User: The target is a bacterial peptide ABC transporter substrate-binding protein.

Target sequence: MPTIQVEGRGSFQVEEGTKLVLALEDNDVDILHRCGGNARCTTCRVEVLAGDAGPVEEAEAKILDAKGFREENIRLSCQIRVQSDLTVKPVMTATDSGMDPGTRPQD

Starting minibinder: GMTFLEFIRRLKREGPRRFDKVADEFERSIREFVPDKKDAIEFFGYAIFDAEELMGPKRIERELIRLLRARYEKFKRELEQ

In silico complex, binder last:
């Protein structure tokens, strides 16, 4: 089972193929996902500090490019299926932003 | 076209006085990237959340957010007509 380490918060294990945004939410990380996990916003973005987050698909690439976030280590957590150990840092959380997280993303 | 990050960097550098010019360029870039009206409105609306995270608590940055929210409402109205 892959281990997800969240910088400054601890770690937890998930089954392979688990959607990262849901793994975070279900393990007490209040990451935002205002579009409901559909790659139509960037509120669920994370910095990938270590590990292989997998390929960037077309929808994710397009919105990251339009935002200028297509940086080396920025990914949308709603577009990552966890296949191996990852270390990530959420960028926007409900606690820090004062915003509602949004509709829970589909599995 | 102008990315959202380039837009924010220009707003911070140039300030509220230049807002309309910079926002006009950003709106053109949105329309090029997102031709569908409903999707363009959605893109701009979600960009406001990102802007709030990237803008600090300073008075000038708060004014930029206020201007941006007003520009979004105008953008939405014009495209919905």
């Amino acid at each position: 089972m892959p281990t997800i380490q969240v910088e400054g918060r601890g770690s937890f294990q998930v089954e392979e193929g688990t959607k990262l945004v849901l793994a975070l939410e279900d393990n007490d990380v209040d990451i935002l996902h205002r579009c409901g996990g559909n790659a139509r916003c960037t509120t669920c973005r994370v910095e990938v500090l270590a590990g292989d987050a997998g390929p960037v698909e077309e929808a994710e690439a397009k919105i990251l490019d339009a935002k200028g976030f297509r940086e080396e280590n920025i990914r949308l957590s709603c577009q990552i299926r966890v296949q191996s150990d990852l270390t990530v840092k959420p960028v926007m959380t409900a606690t820090d932003s004062g915003m509602d997280p949004g509709t829970r993303p589909q599995d | 076209g102008m990315t959202f990050l380039e837009f924010i960097r220009r707003l911070k550098r140039e300030g509220p006085r230049r807002f309309d010019k910079v926002a006009d360029e950003f709106e053109r870039s949105i329309r090029e990237f997102v031709p569908d009206k409903k999707d363009a409105i959605e893109f701009f609306g979600y960009a406001i959340f990102d802007a709030e995270e990237l803008m600090g608590p300073k008075r000038i940055e708060r004014e930029l957010i206020r201007l941006l929210r007003a520009r979004y409402e105008k953008f939405k109205r014009e495209l919905e007509q």

All structures and effects of edits here are computed predictions, not measurements.

Does the first candidate, with the binder edit F4->I, bind more tightly than its parent, the starting design?

Advisor: No, it is predicted to bind far less tightly. In the binder's first helix, F4 rests against target K67 and F69 and shares a backbone hydrogen bond with A66. With isoleucine, no reliable binding position emerges, perhaps because a short, branched side chain cannot replace the ring.

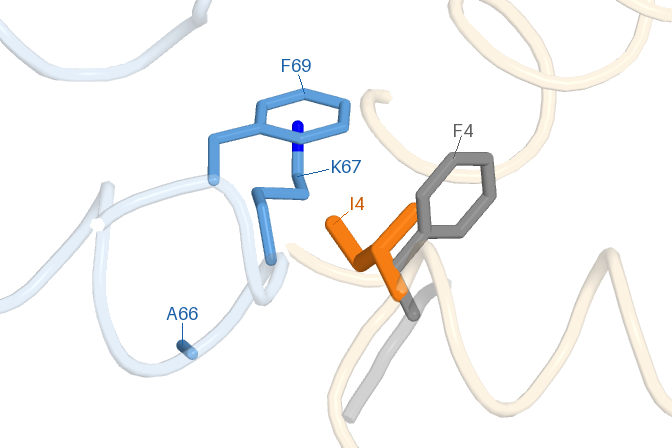
F4->I is overlaid on the parent's pose near target A66, K67 and F69, with the old side chain gray, the new one orange and target residues blue. The close-ups each come from a single predicted structure, whose polar contacts are dashed; the text goes by what most predictions agree on, which may be fewer bonds.

User: Does F49->Y compromise recognition of the target?

Advisor: No, predicted recognition improves greatly, and this candidate becomes the parent. In the binder's third helix, the ring still lies against target R34, T43 and M99, while tyrosine adds a hydrogen bond to R34. That bond probably explains the gain, although binder F4 loses touch with target F69.

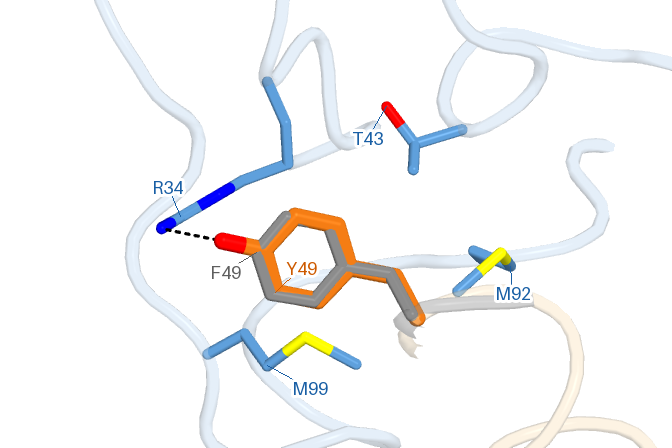
F49->Y is shown with target R34, T43, M92 and M99.

User: Suppose someone swaps in E53->P. Is that an upgrade for binding?

Advisor: No, a large predicted downgrade. Binder E53 forms a salt bridge with target R45 and touches M92. Proline contacts target L32, M92 and M99 but gives up the bridge, and other contacts shift, with binder D39 losing its bridge to target R40. Proline may also distort the third helix.

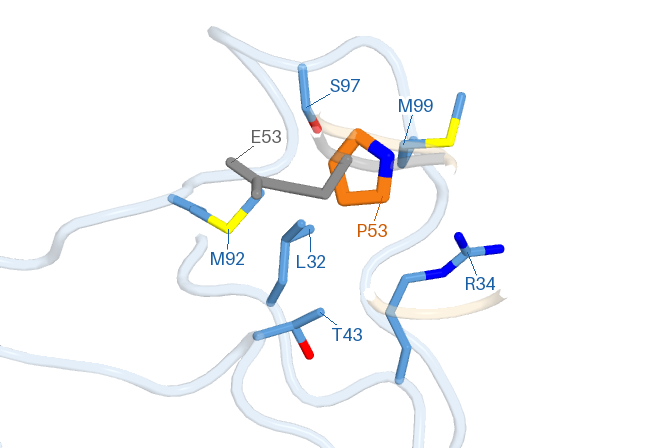
E53->P is shown near target L32, R34, T43, M92, S97 and M99, with the parent overlaid on the new pose.

User: Relative to the parent, is D50->N expected to raise or lower binding?

Advisor: Lower it sharply, most likely. From the third helix, binder D50 hydrogen-bonds to target T42 and forms salt bridges with R45 and K67. Asparagine is similar in size but neutral, and leaves no dependable modelled complex, suggesting that the negative charge matters.

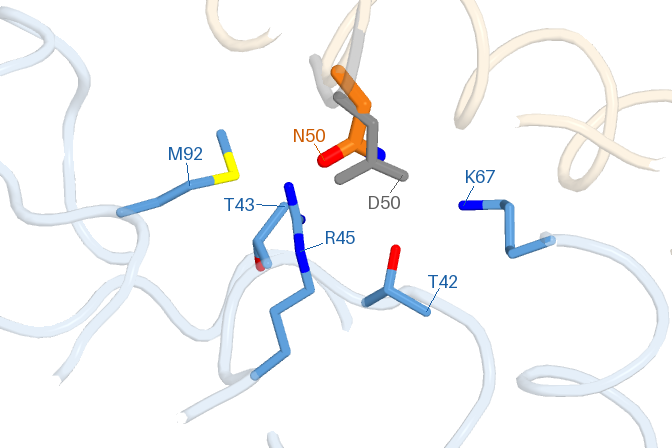
D50->N is overlaid on the parent's pose beside target T42, T43, R45, K67 and M92.

User: Should I expect E52->I to leave binding intact, or change it?

Advisor: Expect a change, much for the worse. Binder E52, in the third helix, only grazes target M99, whereas isoleucine settles against it. That looks like a reasonable hydrophobic pairing, so the contacts do not explain the loss.

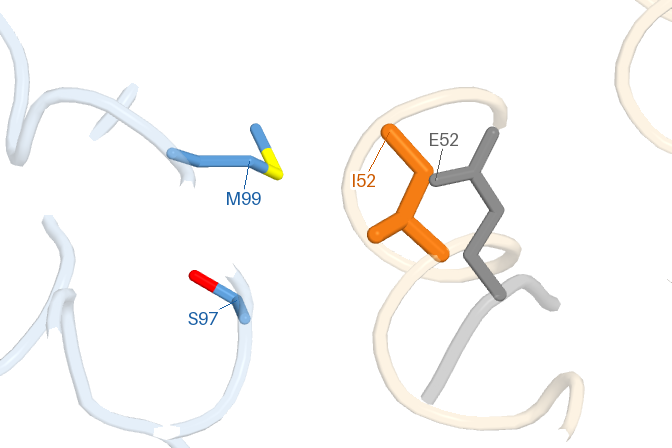
E52->I appears with target S97 and M99.

User: Pick the word for the F4->M candidate's binding: stronger or weaker?

Advisor: Much weaker, by prediction. The parent's F4 leans on target K67 and keeps its backbone bond to A66, but with methionine the binder's placement is uncertain. Since isoleucine also fares badly, hydrophobicity alone seems insufficient, and the flat aromatic shape may matter.

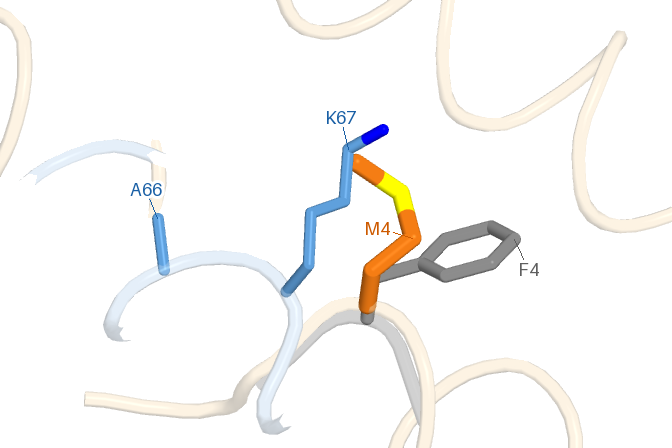
F4->M is overlaid on the parent's pose by target A66 and K67.

User: Does the A47->E candidate bind more tightly than the parent?

Advisor: No, far less tightly in the prediction. Binder A47, in the third helix, just brushes target K67. Glutamate could in principle pair with that lysine, yet no convincing complex forms. It may crowd the interface or repel nearby binder D50.

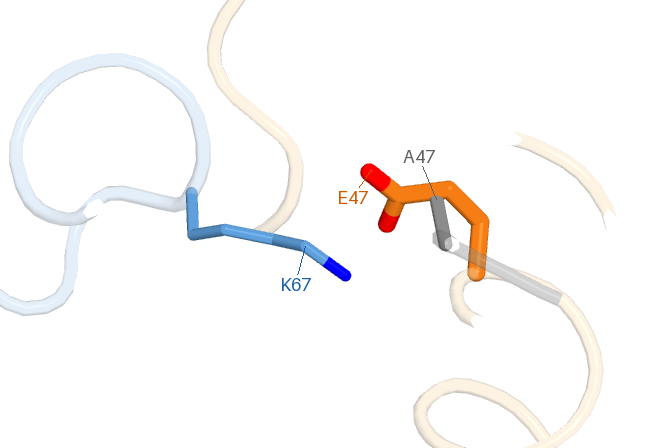
A47->E is drawn beside target K67.

User: Does Y46->M compromise recognition?

Advisor: Yes, predicted recognition is severely compromised. Binder Y46 projects from the third helix onto target loop residues R34, C35, R40 and C41. Methionine yields no trustworthy docking, plausibly because a thin, flexible chain cannot cover that patch as a broad ring does.

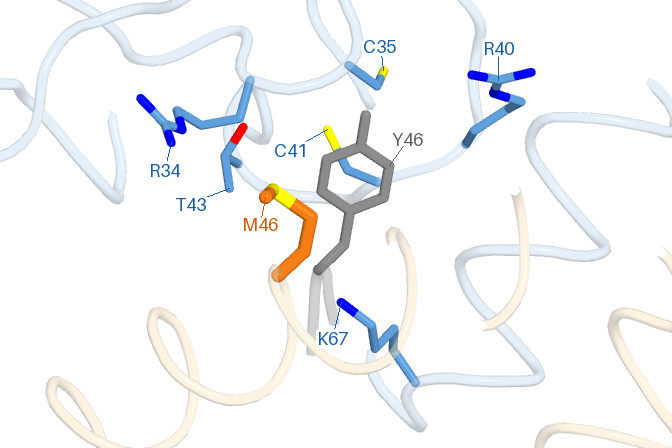
Y46->M is shown among target R34, C35, R40, C41, T43 and K67.

User: Would swapping in L54->A be an upgrade for binding?

Advisor: No, the computed result is a steep downgrade. Binder L54, also in the third helix, only skims target R45. Alanine makes no consistent contact, and neighboring binder E53 loses its salt bridge to R45. Leucine may therefore support the interface indirectly.

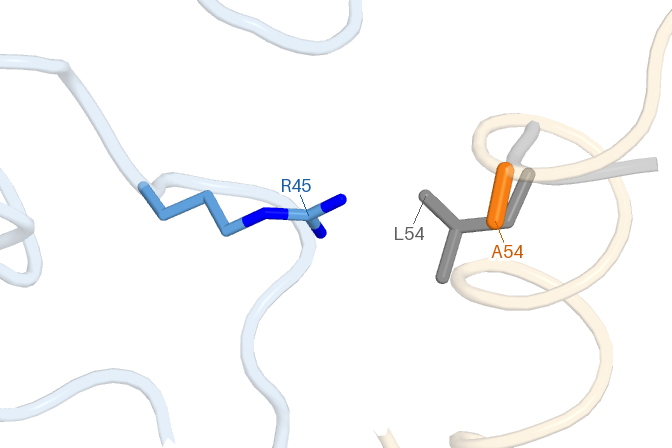
L54->A appears next to target R45.

User: Would E42->Q be expected to raise or lower binding?

Advisor: Lower it, most likely by a lot. Binder E42, early in the third helix, lies along target R40 and forms a salt bridge with it. Neutral glutamine hardly engages the arginine, which suggests that charge holds this pair together.

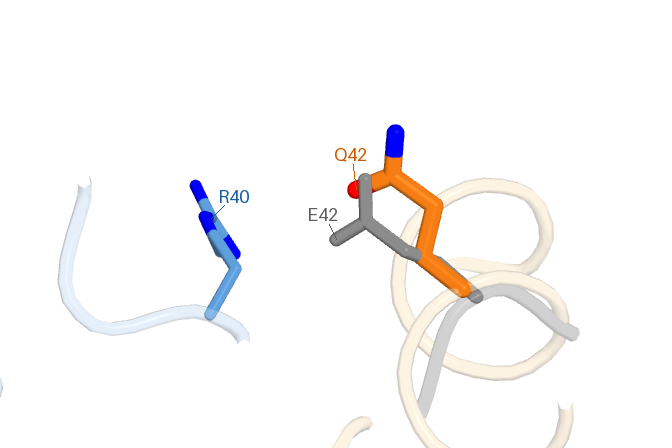
E42->Q is drawn with target R40.

User: Does A47->L leave binding intact, or change it?

Advisor: It changes predicted binding for the worse. Leucine presses against target K67, which alanine scarcely reaches, but the added contact brings no net benefit. As with glutamate, there may be too little room for a larger side chain.

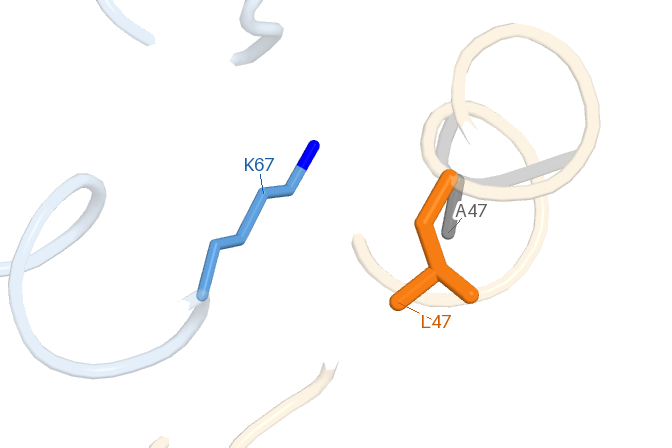
A47->L is shown beside target K67.

User: Stronger or weaker binding for E42->D?

Advisor: Weaker, as modelled. Aspartate keeps the salt bridge to target R40 but loses glutamate's packing against it. The drop is milder than with glutamine, suggesting that charge matters most here and that the longer side chain helps too.

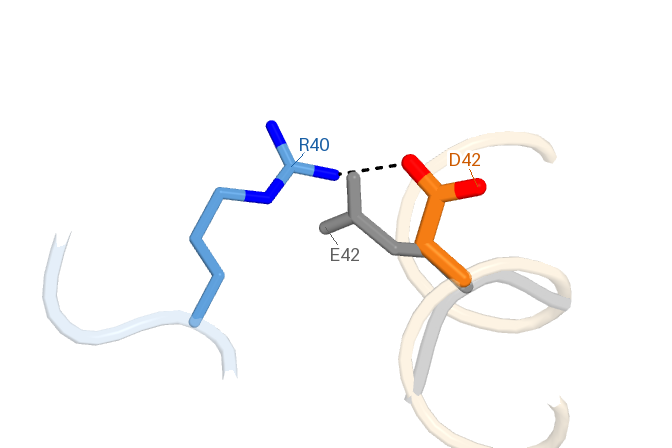
E42->D appears alongside target R40.

User: Does the D50->R candidate hold the target more tightly than the parent does?

Advisor: No, its predicted hold is far looser. Aspartate's links to target T42, R45 and K67 give way to a complex with no well-defined arrangement. Arginine brings bulk and positive charge toward two positive residues, and together with the asparagine result this points to a need for an acid.

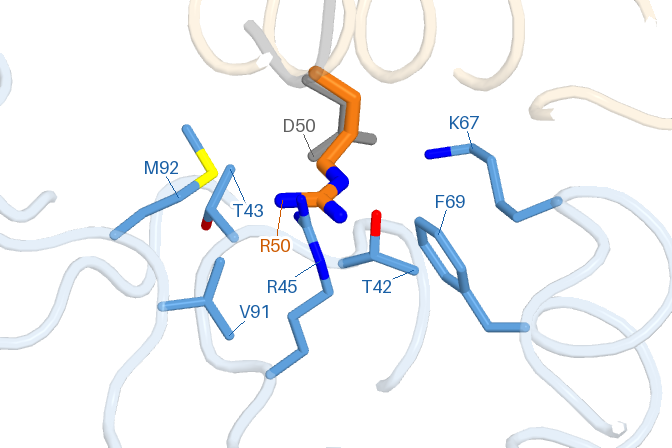
D50->R is overlaid on the parent's pose among target T42, T43, R45, K67, F69, V91 and M92.

User: Does E53->F compromise recognition of the target?

Advisor: No, predicted recognition improves, and this candidate becomes the parent, retaining F49->Y. Phenylalanine gives up the salt bridge to target R45, keeps contact with M92, and also reaches V91, D96 and S97. That wider packing apparently outweighs the lost bridge, and unlike proline, phenylalanine fits readily into a helix.

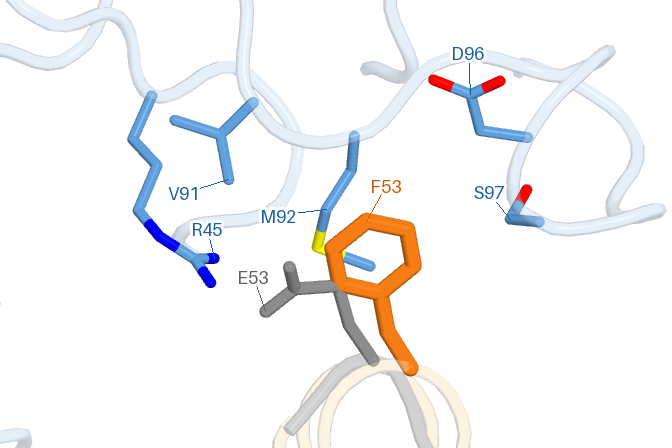
E53->F is shown with target R45, V91, M92, D96 and S97.

User: Suppose A47->G goes in. Is that an upgrade?

Advisor: No, a downgrade in predicted binding. Glycine, like alanine, makes only glancing contact with target K67, so the contacts offer no explanation. Its flexibility may destabilize the helix, leaving alanine as the option that is both small and helix-friendly.

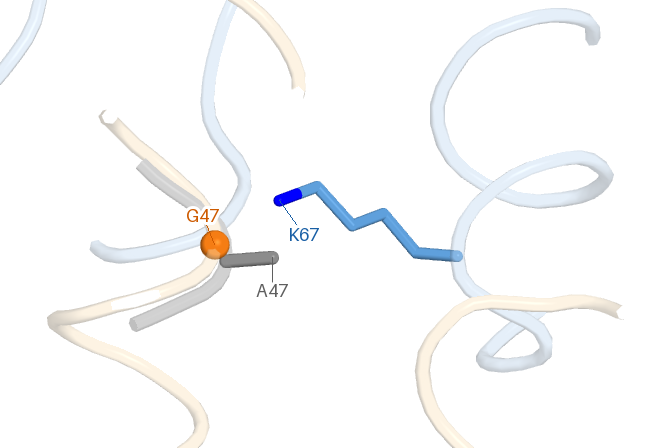
A47->G is drawn near target K67.

User: Relative to the parent, should Y49->N raise or lower binding?

Advisor: It is expected to lower it greatly. Asparagine still hydrogen-bonds to target R34 and touches M99, but loses tyrosine's packing against R34 and T43. Taken with the phenylalanine comparison, this suggests the position benefits from the ring and the hydrogen bond together.

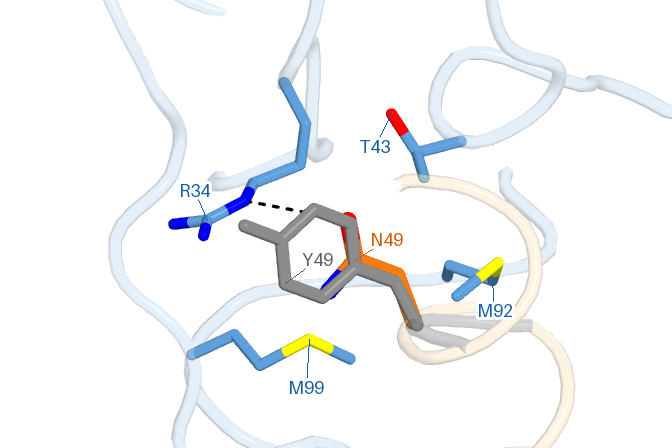
Y49->N appears with target R34, T43, M92 and M99.

User: Which candidate is best overall?

Advisor: The one carrying F49->Y/E53->F, which has a confidently modelled interface and is predicted to bind far better than the start.

Its sequence: GMTFLEFIRRLKREGPRRFDKVADEFERSIREFVPDKKDAIEFFGYAIYDAEFLMGPKRIERELIRLLRARYEKFKRELEQ

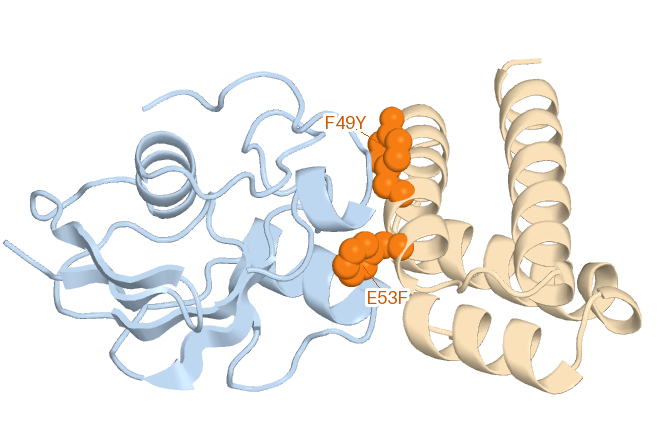
The whole final complex shows the target in pale blue and the binder in pale orange, with the F49->Y/E53->F side chains as orange spheres.

User: What does this target want from a binder?

Advisor: The predictions favor aromatic and acidic side chains along the binder's third helix. Binder Y46 covers the target loop around C35 and C41, Y49 offers both a ring and a hydrogen bond to target R34, and F53 spreads over the patch around target M92. Binder D50 pairs with target R45 and K67, while binder D39 and E42 pair with target R40, with glutamate preferred at position 42.

In the first helix, the predictions favor aromatic F4 against target K67. Binder T3, L5, F33 and F43 also meet the target stretch from A66 to F69, though their preferences are untested.

Elsewhere in the binder, they favor keeping small A47, as well as E52 and L54, despite their slight contacts. They disfavor neutralizing E42 or D50, reversing the charge at 50, replacing the rings at 4, 46 or 49 with nonaromatic side chains, placing bulk or glycine at 47, and putting proline at 53.